# Designing a nanobody against a Lachnospiraceae plasmid stabilization protein

The target, a plasmid stabilization protein from Lachnospiraceae: MEIVYSKQAVKDLKSIQKQEAIKIMEQIAKLPLGDVKALQGSEGQRYRLRVGRYRALFYYLENDIIIYKVAPRSKIYKGDYL

The starting nanobody, numbered sequentially: QVQLVESGGGLVQAGGSLRLSCAASRRDDDLNVMAWFRQAPGKEREFVAKIEAVGDSTTYGDSVKGRFTISRDNAEYLVYLQMDSLKPEDTAVYYCAARTFITASVRPETYEYWGQGTQVTVSS

A model of the two together, with the target as the first chain:
């Protein structure tokens, strides 16, 4: 199992204060453990990991975890997982 | 199109040092992993080192740990490989590589862009 950060997810992390971004990545490294919820949508099964005020959105591709967005809760929209 | 250009290769005596540089042909903040590979004659391309944009995390191949150091100058889109305590076994063509996504994999197939290589020869 590999954890893969997409180009956009890396861009998201670079916009976050460095200390917070490192903490988020440390929690992502523990996946599938952590505060995980399944998200309801029409695009393959999507999930979110909660890290404080941040959410990391991900899905499974074969046996890998693909992180595709990292944002505050207030900036997570249904378009991100439909 | 991104082009990667290596420089700094050459001939050096065993125990010596050499510094390789890799420059991107354009400024592109989306090259989130930069790496060095090497290929000796008759051998497969071997992972040497990588550096990731977030947190400046570095990873080294077992054969070079403690002797080689990868570093990055993001303002100049430059990546360096400082090679110390060189051995004849380090003789190879050294390639710079890059990709836009972050993962733990060190497989050459995960890299999107490649330089043409620079020869390093370590004489005994």
């Amino acid at each position: 199992m590999e954890i893969v950060y997409s180009k956009q997810a890396v861009k998201d992390l670079k916009s976050i204060q460095k200390q917070e971004a490192i903490k988020i990545m440390e929690q992502i490294a523990k996946l599938p453990l952590g505060d995980v919820k399944a998200l309801q949508g029409s695009e393959g099964q999507r999930y979110r990991l909660r890290v404080g005020r941040y959410r990391a959105l991900f899905y499974y591709l074969e046996n890998d975890i693909i992180i595709y967005k990292v944002a505050p809760r207030s900036k997570i929209y249904k378009g991100d997982y439909l | 199109q991104v082009q990667l250009v290596e420089s700094g290769g050459g001939l050096v005596q065993a125990g010596g040092s050499l510094r390789l540089s890799c420059a991107a042909s354009r400024r592109d903040d989306d090259l989130n992993v930069m790496a060095w590979f090497r290929q000796a004659p008759g051998k497969e391309r071997e992972f040497v080192a990588k550096i990731e944009a977030v947190g400046d995390s570095t990873t080294y191949g077992d054969s070079v740990k403690g002797r080689f150091t990868i570093s990055r100058d993001n303002a100049e889109y430059l990546v360096y490989l400082q090679m110390d305590s060189l051995k004849p076994e380090d003789t190879a063509v050294y390639y710079c590589a890059a990709r836009t996504f972050i993962t733990a994999s060190v497989r050459p197939e995960t890299y999107e862009y490649w330089g043409q290589g620079t020869q390093v020869t370590v004489s005994s």

All structures and outcomes here are computed predictions, untested by experiment.

## CDR3 and the target's first strand, with CDR2 alongside

What happens if we mutate the nanobody's isoleucine 102 to valine and serine 105 to leucine, both in CDR3?

Result: The variant is predicted to bind more weakly. Ile102 pairs backbones with target Tyr5 and rests against Tyr5 and Val10, while Ser105 grazes target Glu2. The variant has no reliable pose. Valine may fill the hydrophobic space less well, or leucine may suit the acidic neighbor poorly.

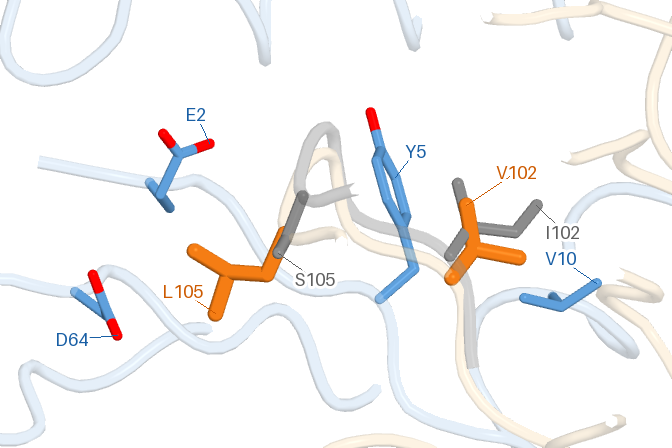
Isoleucine 102 to valine and serine 105 to leucine near target Glu2, Tyr5 and Val10, with old side chains gray, new ones orange and target residues blue. Each close-up shows one of several predicted models, with close polar atoms joined by dashes; the discussion ignores those that don't recur across predictions.

How does alanine 53 to arginine fare in CDR2?

Result: Predicted binding is weaker. Ala53 has no lasting target contact, and arginine leaves the docking uncertain. A long, positive side chain may be unwelcome near the target's lysines.

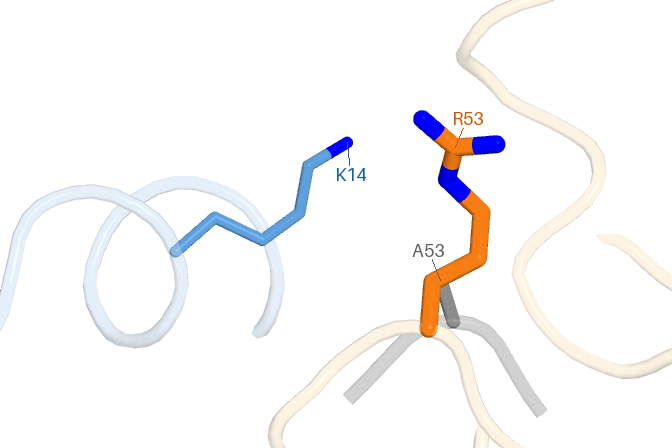
Alanine 53 to arginine, with target Lys14.

What about threonine 100 to glutamine with alanine 104 to histidine?

Result: This CDR3 pair is also expected to bind more weakly. Thr100 only brushes target Lys7, and Ala104 brushes target Glu2 and Ile3. No convincing pose emerges with the larger side chains, perhaps because one or both lack room.

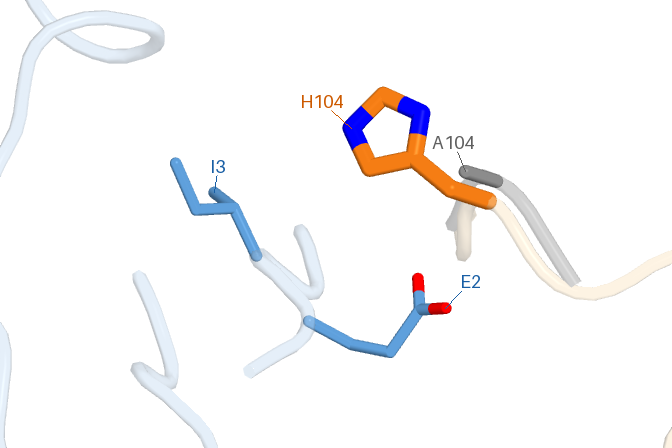
Alanine 104 to histidine, overlaid on the earlier design's pose beside target Glu2 and Ile3.

What comes of serine 57 to phenylalanine in CDR2 with alanine 104 to threonine?

Result: The variant is predicted to bind more tightly. Ser57 had no consistent contact, whereas Phe57 lies against Met25 and Glu26 on a target helix. Thr104 replaces alanine's light touch by packing against target Ile3 and hydrogen bonding to its backbone through both main chain and hydroxyl. Threonine suits strand pairing, and an aromatic ring suits methionine, so either could help.

Elsewhere, nanobody Val54 gains contact with target Lys14, Ser105 settles against target Glu2, and Asp56 forms a salt bridge with target Lys18, although Asn32 leaves target Val10. This becomes the working design.

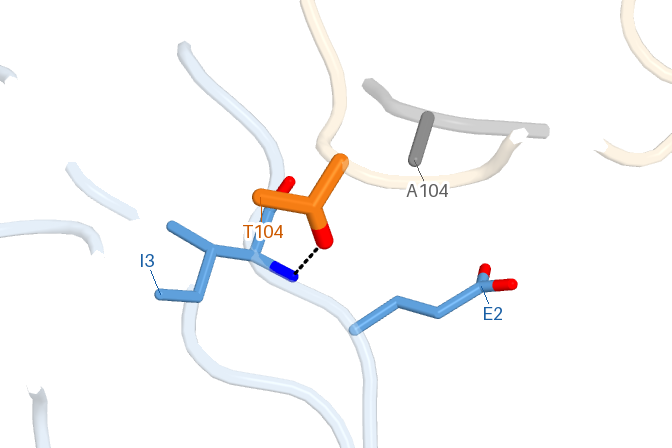
Alanine 104 to threonine beside target Glu2 and Ile3.

On this background, what do alanine 53 to arginine and threonine 103 to glutamine do?

Result: They weaken predicted binding, and the pose becomes uncertain. Ala53 now skims target Lys14, which could repel arginine. Thr103 hydrogen bonds to the target's Ile3 backbone and sits against its Val4, an arrangement glutamine may be too long for. Arginine already fared poorly alone, so glutamine's share is unclear.

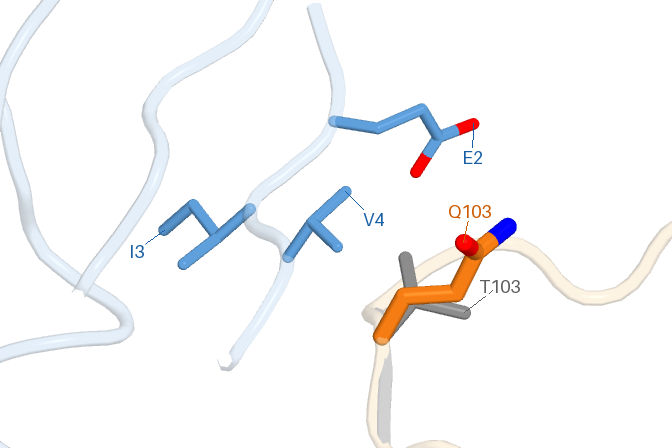
Threonine 103 to glutamine near target Glu2, Ile3 and Val4.

How about serine 105 to proline with arginine 107 to leucine?

Result: Far weaker binding is predicted. Both original CDR3 residues hold target Glu2, Ser105 by a hydrogen bond and Arg107 by a salt bridge. Neither replacement offers the carboxylate a donor or a charge, which plausibly explains why no dependable pose remains.

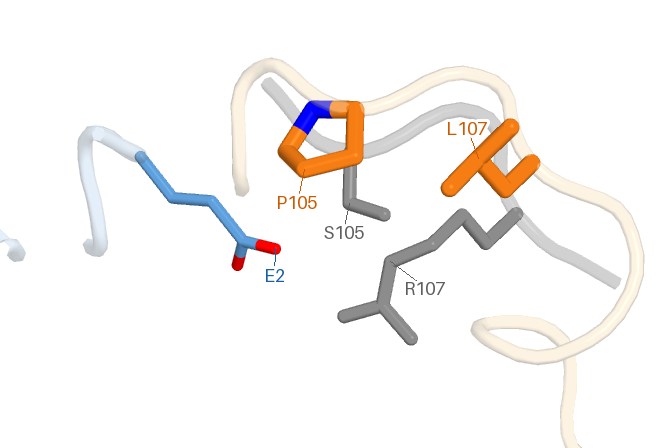
Serine 105 to proline and arginine 107 to leucine, with target Glu2.

What follows from threonine 103 to serine and glutamate 109 to serine?

Result: The pair is predicted to bind more tightly. Ser103 still lies against target Val4, though threonine's hydrogen bond to the target's Ile3 backbone is not seen here. Position 109, further along CDR3, has no steady contact before or after. The contacts do not explain the gain, but both serines join the working design.

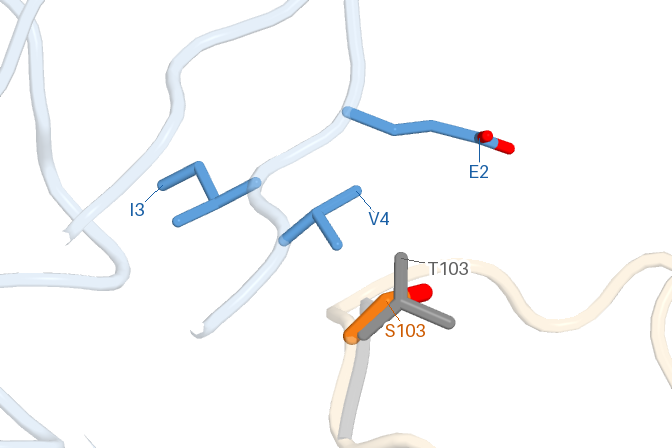
Threonine 103 to serine beside target Glu2, Ile3 and Val4.

What if we change glutamate 52 to isoleucine in CDR2 and threonine 104 to phenylalanine?

Result: Predicted binding becomes much weaker, with no trustworthy pose. Glu52 only grazes target Met25, but Thr104 is closely bonded to target Ile3. Phenylalanine lacks the hydroxyl and may crowd the paired backbones, though Ile52 could contribute too.

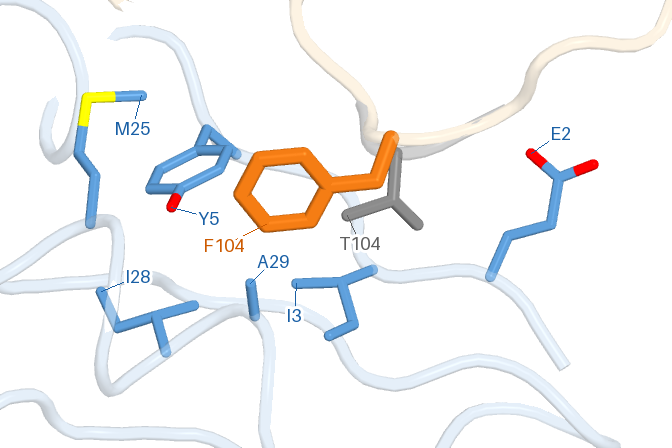
Threonine 104 to phenylalanine among target residues including Ile3, Tyr5, Met25 and Ile28.

Where do isoleucine 102 to threonine and serine 103 to glycine lead?

Result: The variant is expected to bind far more weakly. Thr102 keeps isoleucine's backbone bond to target Tyr5 and its contacts with Tyr5 and Val10. Gly103 trades serine's packing on target Val4 for faint contact with Ile3, Val4 and Tyr5. A polar group in a greasy spot and a floppier backbone could both be costly.

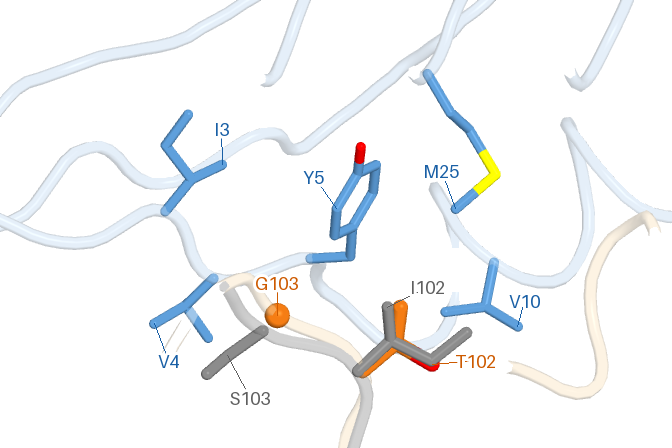
Isoleucine 102 to threonine and serine 103 to glycine, with target Ile3, Val4, Tyr5 and Val10.

What does threonine 104 to tyrosine do alone?

Result: It is predicted to bind much more weakly. Threonine's bonds and packing with target Ile3 give way to an uncertain pose, and here a single mutation is responsible. Tyrosine has a hydroxyl, but at the far end of a bulky ring, probably out of position for the same backbone bond.

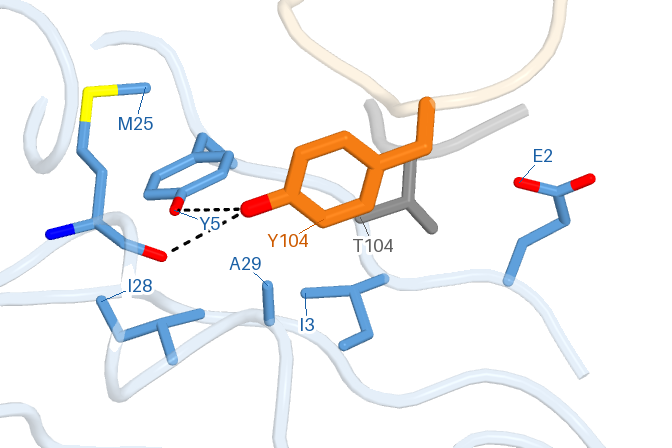
Tyrosine replacing threonine 104 near target Ile3, Tyr5, Met25 and Ile28.

And serine 103 to threonine with threonine 104 to glycine?

Result: Again the prediction is far weaker binding. The original residues contact target Val4 and Ile3, respectively, while the variant has no clear placement. Since earlier working designs carried Thr103, glycine is the likelier cause: it removes the side chain that grips Ile3 and may loosen the strand pairing.

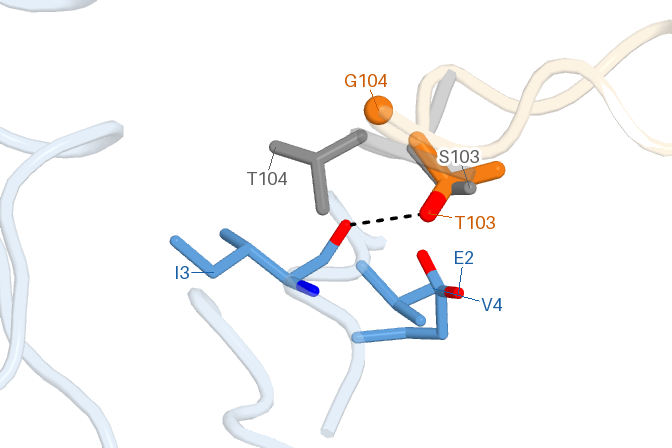
Serine 103 to threonine and threonine 104 to glycine along target Glu2, Ile3 and Val4.

## The helical face and the surrounding loops

How does CDR2 respond to valine 54 to isoleucine and glycine 55 to asparagine?

Result: The variant is modelled to bind more weakly. Like valine, Ile54 touches target Leu13, Lys14 and Met25. Gly55 skimmed target Lys18 and Ile22, whereas Asn55 presses against Ile22 and Met25. Nanobody Asp29 gains a backbone hydrogen bond to target Lys14, but Phe57 loses its packing with target Glu26, and Ser105 with target Glu2. The added bulk may shift an already snug fit.

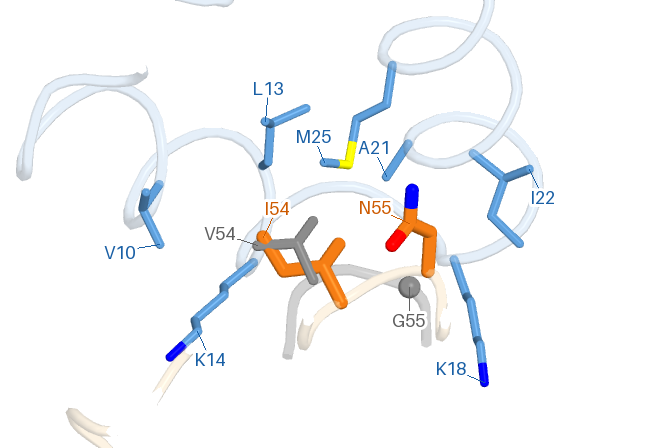
Valine 54 to isoleucine and glycine 55 to asparagine, facing target Leu13, Lys14, Lys18, Ile22 and Met25.

What about tyrosine 111 to phenylalanine and glutamate 112 to lysine, late in CDR3?

Result: These are predicted to tighten binding. Neither position holds a steady target contact before or after, so any explanation is speculative. Losing a hydroxyl and reversing a charge might alter the loop's shape or electrostatics. Both mutations enter the working design.

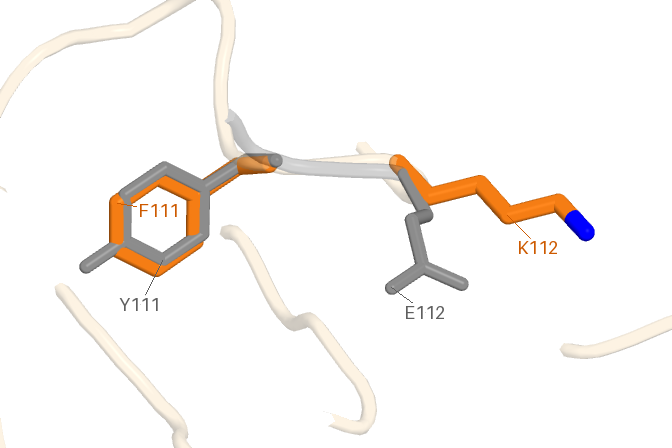
Tyrosine 111 to phenylalanine and glutamate 112 to lysine, with no target residue close enough to draw.

What happens when valine 54 to isoleucine accompanies threonine 104 to phenylalanine?

Result: Much weaker binding is expected. Val54 sits against target Leu13, Lys14 and Met25, and Thr104 holds target Ile3, but the variant cannot be placed with confidence. Ile54 kept its contacts in an earlier variant, whereas every aromatic at 104 has come with an uncertain pose, making phenylalanine the stronger suspect.

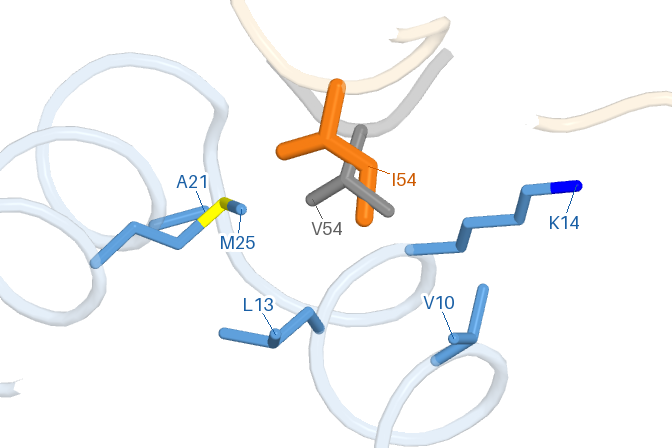
Valine 54 to isoleucine near target Leu13, Lys14 and Met25.

What is the effect of glutamate 52 to aspartate with phenylalanine 57 to proline?

Result: This CDR2 variant is predicted to bind far more weakly. Asp52 brushes target Met25 just as glutamate did. Phe57 by now covers target Ile22, Met25 and Glu26, while Pro57 reaches only Met25. Nanobody Ser103 also loses a hydrogen bond to the target's Ile3 backbone, which the working design had regained. Reduced coverage of the helix seems the likeliest cause.

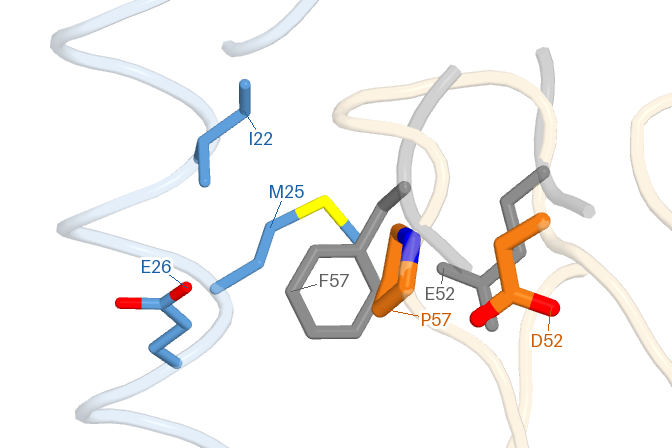
Phenylalanine 57 to proline and glutamate 52 to aspartate beside target Ile22, Met25 and Glu26.

What does valine 33 to threonine do in CDR1?

Result: It is predicted to bind far more tightly. Neither side chain makes steady target contact, but nanobody Glu52 now packs against target Met25. Threonine resembles valine in shape and adds a hydroxyl, so it may help position neighboring CDR2, although the contacts hardly explain so large a gain. The working design takes this mutation.

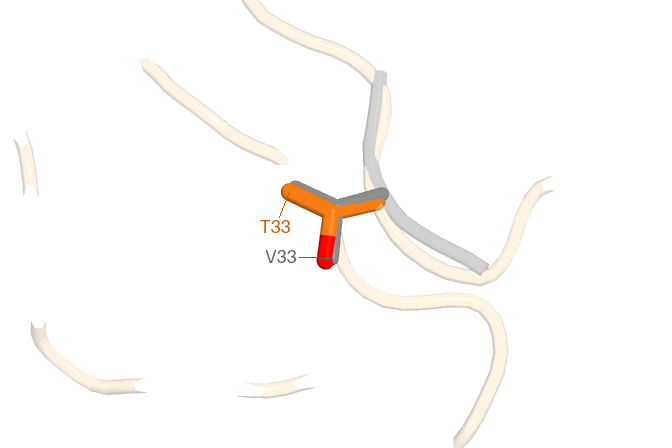
Valine 33 to threonine, with no target residue near enough to show.

## The interface as a whole

The best design overall is: QVQLVESGGGLVQAGGSLRLSCAASRRDDDLNTMAWFRQAPGKEREFVAKIEAVGDFTTYGDSVKGRFTISRDNAEYLVYLQMDSLKPEDTAVYYCAARTFISTSVRPSTFKYWGQGTQVTVSS

It carries Thr33, Phe57, Ser103, Thr104, Ser109, Phe111 and Lys112. Its modelled interface is confident, and it is predicted to bind far more tightly than the starting nanobody.

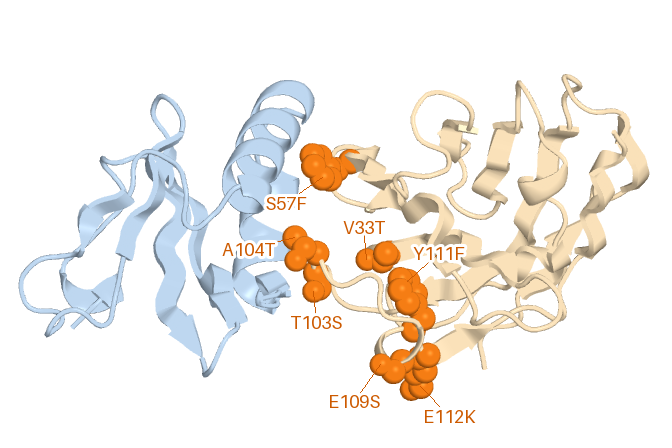
The final complex, with the target pale blue, the nanobody pale orange and side chains that differ from the start as orange spheres.

Along the target's first strand, the predictions favor backbone pairing supported by well-fitted CDR3 side chains: hydrophobic Ile102 against target Tyr5 and Val10, small Ser103 against Val4, and compact, hydroxyl-bearing Thr104 on Ile3. Target Glu2 is best met by a hydrogen bond donor at nanobody position 105 and a positive charge at 107.

On the helical face, they favor compact Val54 against target Leu13, Lys14 and Met25, aromatic Phe57 across Ile22, Met25 and Glu26, and acidic Asp56 opposite Lys18. Nanobody Glu52 adds packing on target Met25, and Asn32 hydrogen bonds to target Lys14. Away from direct contact, Thr33 is favored on its own, while Ser109, Phe111 and Lys112 are supported only within paired mutations.

The predictions argue most clearly against arginine at 53 and a bulky ring at 104. From paired mutations, they also discourage shrinking Ile102, glycine at 103 or 104, extra bulk at 54 and 55, proline at 57, and nonpolar side chains facing target Glu2.